Mutations in a nanobody designed against virulence-associated protein A'

The target was virulence-associated protein A' from Dichelobacter nodosus.

Target sequence: MAPQRMKNPPHPGLLIKSDLDGLGINITEAAKALDVTRAALSEIINGKRGISAKMAWKLSKAFTNSDPEFWLALQAKYDLSQVGEQCADKVRVLWQPSSLDNEGIEVNSSENKVK

Starting nanobody, numbered sequentially along the chain: QVQLQESGGGLVQAGGSLRLSCAASERTDDFGVLGWFRQGPGKEREFAAAIIVIVDYPYYADSVKGRFTISRDNDKNTVYLQMNSLKPDDTAVYYCAALEDLRIARYFNPSDYDYWGQGTQVTVSS

A model of the two together, with the target as the first chain:
Amino acid sequence: MAPQRMKNPPHPGLLIKSDLDGLGINITEAAKALDVTRAALSEIINGKRGISAKMAWKLSKAFTNSDPEFWLALQAKYDLSQVGEQCADKVRVLWQPSSLDNEGIEVNSSENKVK
Amino acid sequence: QVQLQESGGGLVQAGGSLRLSCAASERTDDFGVLGWFRQGPGKEREFAAAIIVIVDYPYYADSVKGRFTISRDNDKNTVYLQMNSLKPDDTAVYYCAALEDLRIARYFNPSDYDYWGQGTQVTVSS
Repeated sequence: MAPQRMKNPPHPGLLIKSDLDGLGINITEAAKALDVTRAALSEIINGKRGISAKMAWKLSKAFTNSDPEFWLALQAKYDLSQVGEQCADKVRVLWQPSSLDNEGIEVNSSENKVK
Repeated sequence: QVQLQESGGGLVQAGGSLRLSCAASERTDDFGVLGWFRQGPGKEREFAAAIIVIVDYPYYADSVKGRFTISRDNDKNTVYLQMNSLKPDDTAVYYCAALEDLRIARYFNPSDYDYWGQGTQVTVSS
């Protein structure tokens, strides 16, 4: 079995719901606090809509011990888990590293960065 | 049953550094959150650092931000806490903890964690 890119990541909406349930906040109340419609929040919670950058900012404001980068990272992990590598089966390799013929020969670009 | 064992505590001078390790009986990828808590003399157990495993995203208490770094090595079943620029106020018993399920809004709350180590003493002398 190939290593999974990530194990069974939950849709970020499930985690939002879990936190709201733990706080005793219903979806209508949460939607008002987030300045979104109840329908929009329901779609996110039920896994039918992802977290946009705008929503990530709103979530970080509502859950002050989180930040927008975290919410977007969580969405990205979920998105990748929903798509297998076979989506790229027809993609042609455009570049790959050629093996260095001799370690050290490339040392001389030398500037501030090592490639 | 999950077991957590801290090591690396000790006596260190103010301004010094120390690295704590927490050996887990399972791979660290199997948890939702891995965390470090501390309890100073006469104080309640308080949050220090956590890592949200699925995205390797760290969170820190304000009192340790910029000085402490949480990390993990899944191949070694180990969680680390690198502590730099230590102050006498950092003197505490440090506990490793694991939360099986992911709880984003509650990673700072010790009562939400499922498993705990026995603790390791860190003493920072002035």

All structures and changes in binding were computed, and none was confirmed by experiment.

Round 1. Grafting V55S and Y59W onto the starting design, the first parent, loosened its predicted grip on the target. In CDR2, V55 had rested against target F70, A73, L74 and K77, whereas serine kept only K77. The tryptophan retained the contacts of Y59 with target S66 and F70 and added N65 and D67. Lost hydrophobic packing at 55 may have outweighed this gain, although neither mutation was tested alone.

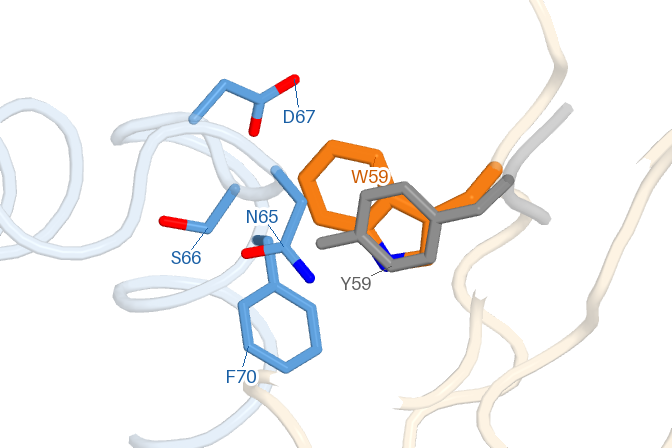
Y59W near target N65, S66, D67 and F70, with the old side chain in gray, the new one in orange and target residues in blue. Dashes in these pictures mark polar contacts in a single prediction; the description keeps to bonds found in a majority of the models.

Round 2. The binder bearing A105S in CDR3 was predicted to stick to the target better than the parent. A105 had made backbone hydrogen bonds to target D19 and N65. Serine kept the backbone bond to D19 and added a side-chain bond to it, and neighbouring I104 gained a backbone bond to D19 while losing contact with target L15. A small hydroxyl donor probably suited the carboxylate. This design became the parent.

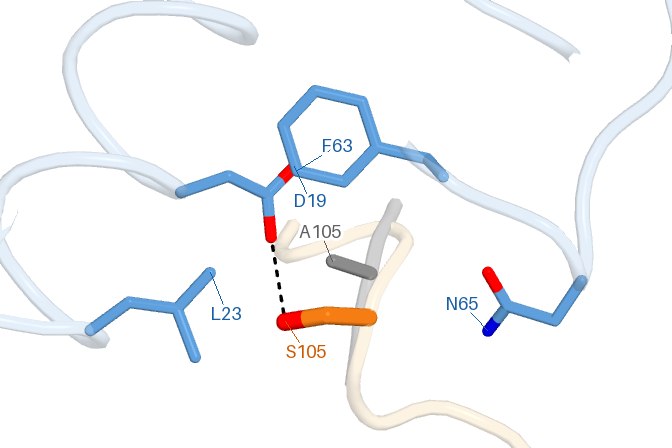
A105S with target D19, L23, F63 and N65.

Round 3. Predicted binding with V55I and Y57D worsened sharply. In the parent, V55 lay on the target helix bearing F70, while Y57 hydrogen-bonded to target D67 and packed against D67, E69 and F70. The mutant could not be placed reliably on the target. An aspartate beside two acidic residues was a plausible cause, but the effect of V55I could not be separated.

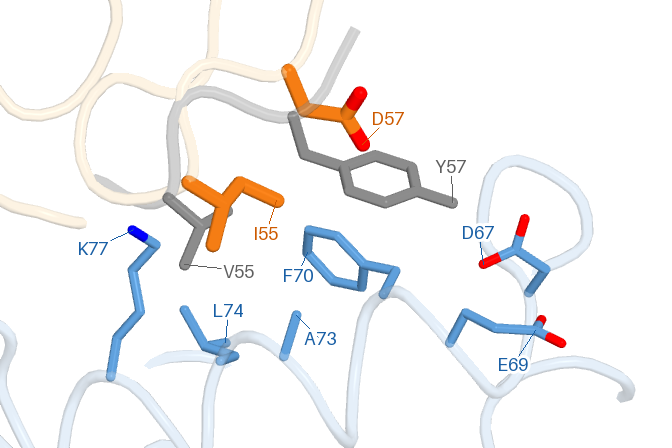
V55I and Y57D with target D67, E69, F70, A73, L74 and K77.

Round 4. Introducing Y57P alone greatly loosened the modelled grip, and again no dependable binding arrangement emerged. Proline lacked both the hydroxyl that had bonded to target D67 and the broad ring that had covered E69 and F70. It may also have distorted CDR2.

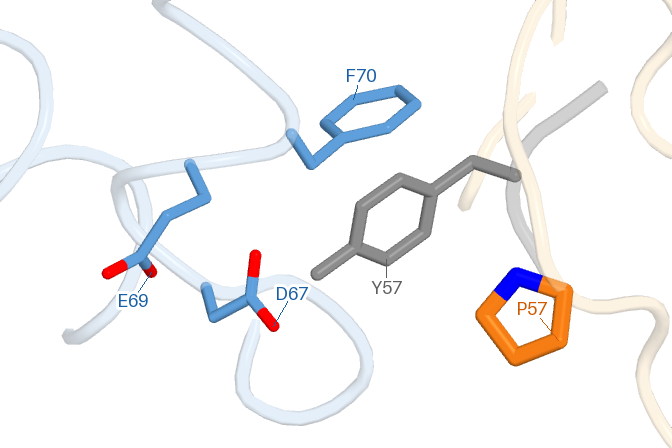
Y57P with target D67, E69 and F70.

Round 5. The binder bearing I54L and S105D was expected to stick less well than the parent. L54 exchanged target P9 for M6 and K77, forming a backbone hydrogen bond to the latter. D105 replaced the serine's bonds to target D19 with a close approach of like charges, the likelier source of the penalty. Binder Y107 gained contact with target F70 but lost its bond to the N65 backbone, and binder V55 and L102 left target F70 and L15, respectively.

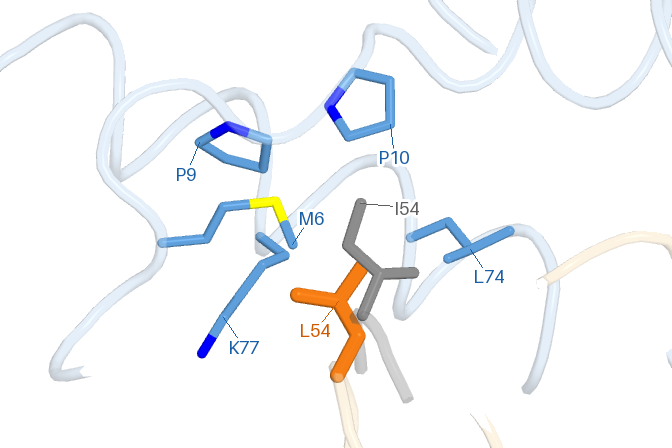
I54L with target M6, P9, P10, L74 and K77.

Round 6. Computed binding with I54V and D101R improved. The shorter valine in CDR2 kept the isoleucine's contact with target P9 and added M6. Position 101 in CDR3 made no lasting target contact as either aspartate or arginine. A closer fit at 54 or an indirect effect of the charge reversal could have been responsible, and both mutations were carried into the new parent.

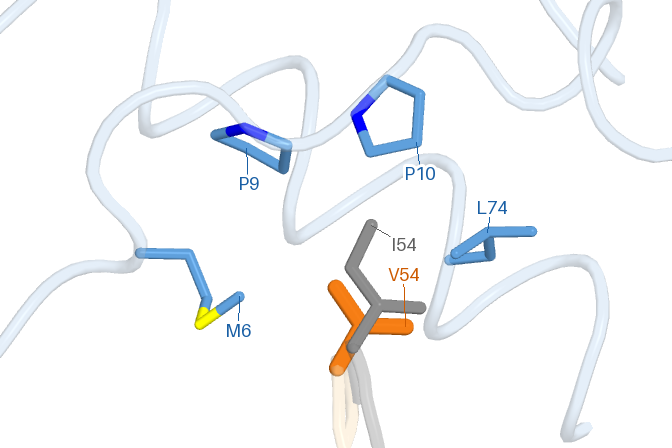
I54V with target M6, P9, P10 and L74.

Round 7. Grafting D29L and I52L onto the parent greatly weakened its predicted grip. In CDR1, D29 had only grazed target Q4, and leucine found no steady partner. In CDR2, L52 packed against target F70 as isoleucine had. Elsewhere, binder Y57 lost packing with target D67 and E69, and binder Y59 moved from S66 to N65, while CDR3 gained contacts with target G22 and L23. The altered branching at 52 may have unsettled the tyrosines, but the contacts at the mutated sites did not explain so large a loss.

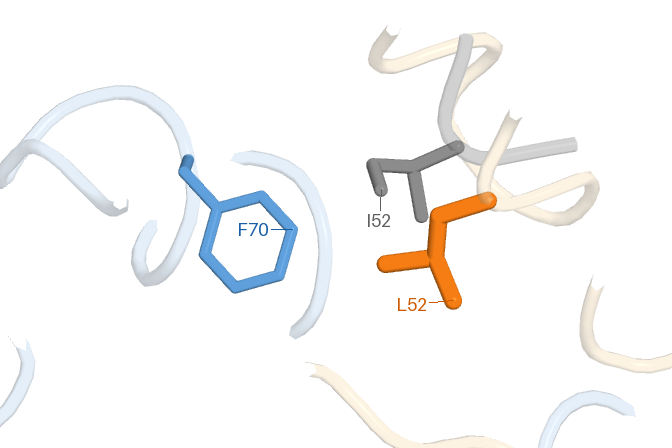
I52L with target F70.

Round 8. The binder bearing V55L and Y59F was predicted to adhere less well than the parent. Leucine kept the valine's contacts with target F70, A73 and L74 and also reached K77. Y59 had packed against target S66 and F70 and bonded to the D67 backbone, whereas phenylalanine, lacking the hydroxyl, touched only N65. Binder Y57 also lost packing, and Y107 lost its bond to the target N65 backbone. New contacts from binder V54 and L102 apparently did not compensate.

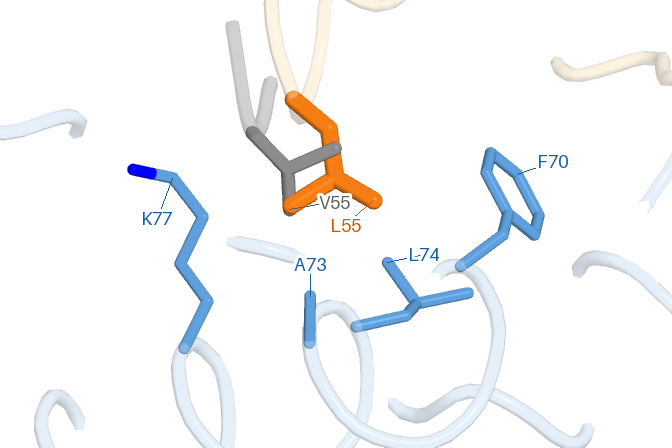
V55L with target F70, A73, L74 and K77.

Round 9. Modelled binding with Y57F and F108Y worsened. F57 still lay against target E69 and F70 but lost the hydrogen bond and packing with D67, and binder Y59 came away from F70. At 108 in CDR3, either ring contacted target N65. The missing hydroxyl at 57 was therefore the more likely cause.

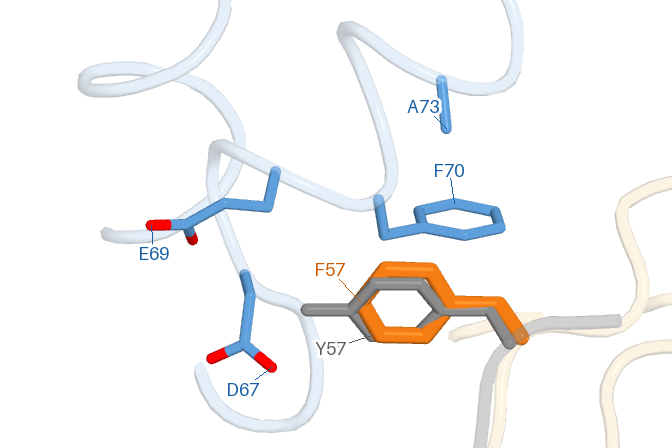
Y57F with target D67, E69, F70 and A73.

Round 10. Adding L102F left the predicted grip essentially unchanged. This CDR3 leucine had packed against target L15, and phenylalanine did so while also reaching F70. The site seemed to accommodate a larger hydrophobic group without rewarding it, and the parent was retained.

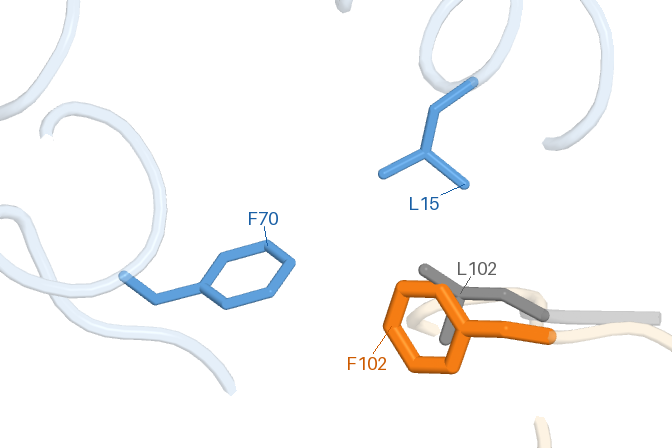
L102F with target L15 and F70.

Round 11. The binder bearing F108P was expected to stick about as well as the parent. Proline contacted target N65 just as phenylalanine had, suggesting that an aromatic ring was dispensable here. The mutation was not carried forward.

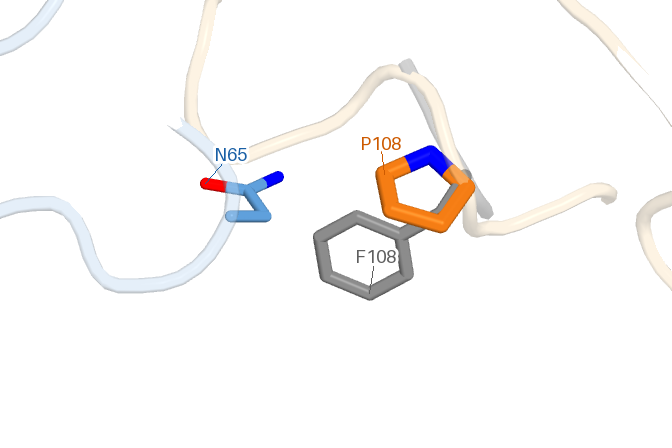
F108P with target N65.

Round 12. Predicted binding with L102V and F108W worsened. V102 still touched target L15 and W108 still touched N65, but binder I104 lost its packing against target F63. The shorter valine or the bulkier tryptophan may have shifted CDR3; the contacts did not distinguish between them.

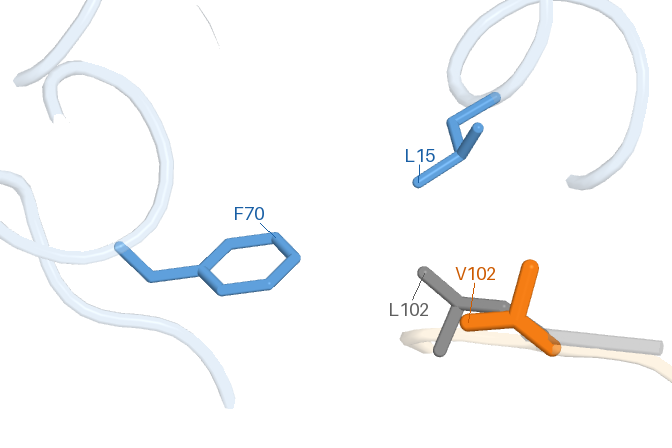
L102V with target L15 and F70.

Round 13. Grafting Y57D and F108W onto the parent severely loosened its computed grip. No reliable complex was obtained, so the fate of the parent's contacts, from Y57 to target D67, E69 and F70 and from F108 to target N65, could not be followed. F108W had been compatible with a defined complex in round 12, whereas Y57D had accompanied the same outcome in round 3, which pointed to the aspartate.

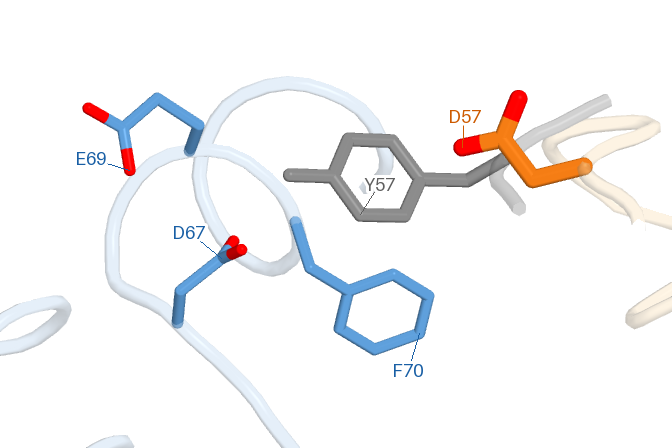
Y57D with target D67, E69 and F70.

Round 14. The binder bearing Y57T was predicted to stick far less well than the parent. Threonine kept a hydroxyl but made no steady target contact, presumably because it was too short to reach D67 or cover E69 and F70. Binder Y59 also lost packing against target S66 and F70, and binder V55 left A73. New contacts with target P10, N65 and L74 did not appear to make up the loss.

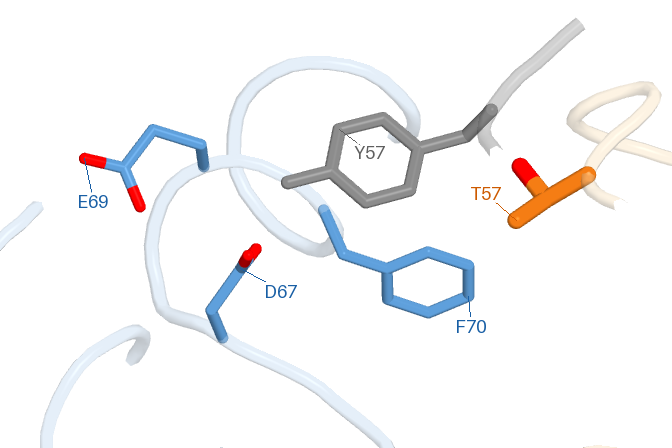
Y57T with target D67, E69 and F70.

Round 15. Computed binding with Y59G worsened greatly. Glycine lost the tyrosine's packing against target S66 and F70 and its bond to the D67 backbone, and the nanobody shifted on the target. Binder Y57 picked up a bond to that backbone, but Y107 lost its hydrogen bond and F108 its packing with target N65. Y59 thus seemed to help position both loops.

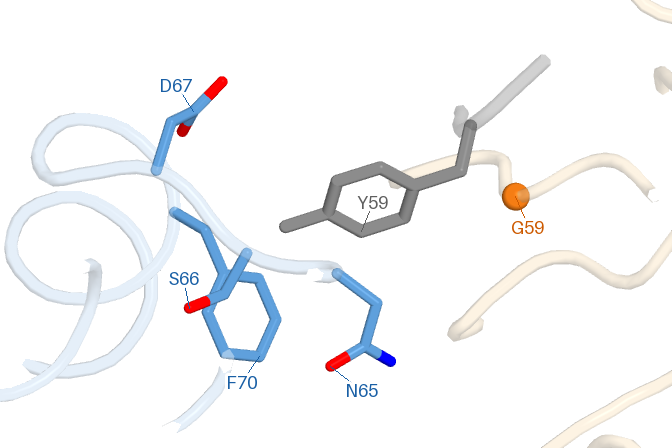
Y59G with target N65, S66, D67 and F70.

Round 16. Introducing F108Q and S111G tightened the predicted grip. Glutamine only brushed target N65, against which phenylalanine had packed, and position 111 in CDR3 had no steady target contact before or after. The contacts did not explain the gain, which may have reflected a change in loop conformation. Both mutations were kept.

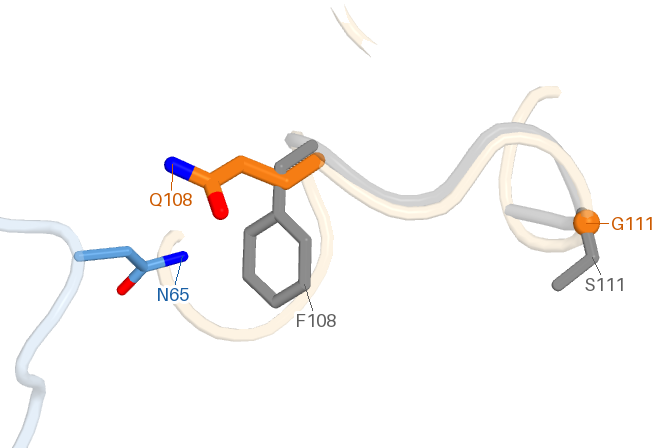
F108Q and S111G with target N65.

The round 16 design was the best overall, carrying I54V, D101R, A105S, F108Q and S111G. It was predicted to bind far better than the starting nanobody, with moderate confidence in the modelled interface.

Final sequence: QVQLQESGGGLVQAGGSLRLSCAASERTDDFGVLGWFRQGPGKEREFAAAIIVVVDYPYYADSVKGRFTISRDNDKNTVYLQMNSLKPDDTAVYYCAALERLRISRYQNPGDYDYWGQGTQVTVSS

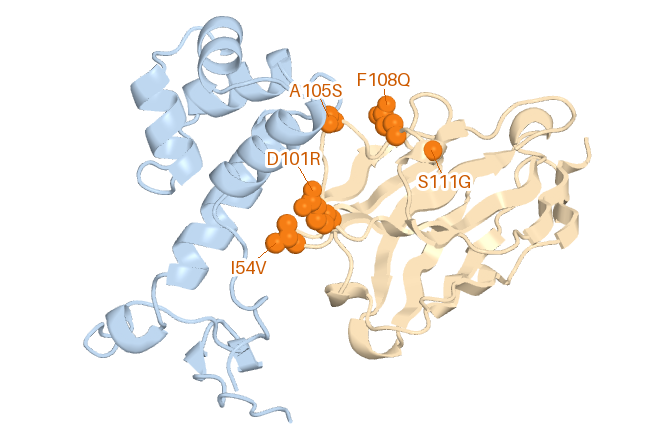
The final complex, with the target in pale blue, the binder in pale orange and side chains that differ from the start as orange spheres.

Overall, the predictions favored a binder that surrounded target F70 with hydrophobic side chains and hydrogen-bonded to nearby D19, N65 and D67. In CDR2, they favored tyrosine at 57, bonding to target D67 and covering E69 and F70, and tyrosine at 59, bonding to the D67 backbone and packing against S66 and F70. Compact branched residues completed this face, with I52 on target F70, V54 on M6 and P9, and V55 on the helix from F70 to K77.

In CDR3, the predictions favored serine at 105 as a donor to target D19 and accepted leucine or phenylalanine at 102 against L15. Binder I104 packed among target F63, F70 and W71, while R106 and Y107 bonded to the backbones of target G22 and N65, although these three positions were never varied. Position 108 did not need an aromatic ring. The predictions argued against acidic residues facing target D19, D67 or E69, and against any replacement tried for Y57 or Y59. Designs with changes at 52 or 55 also fared worse, though always alongside a second mutation.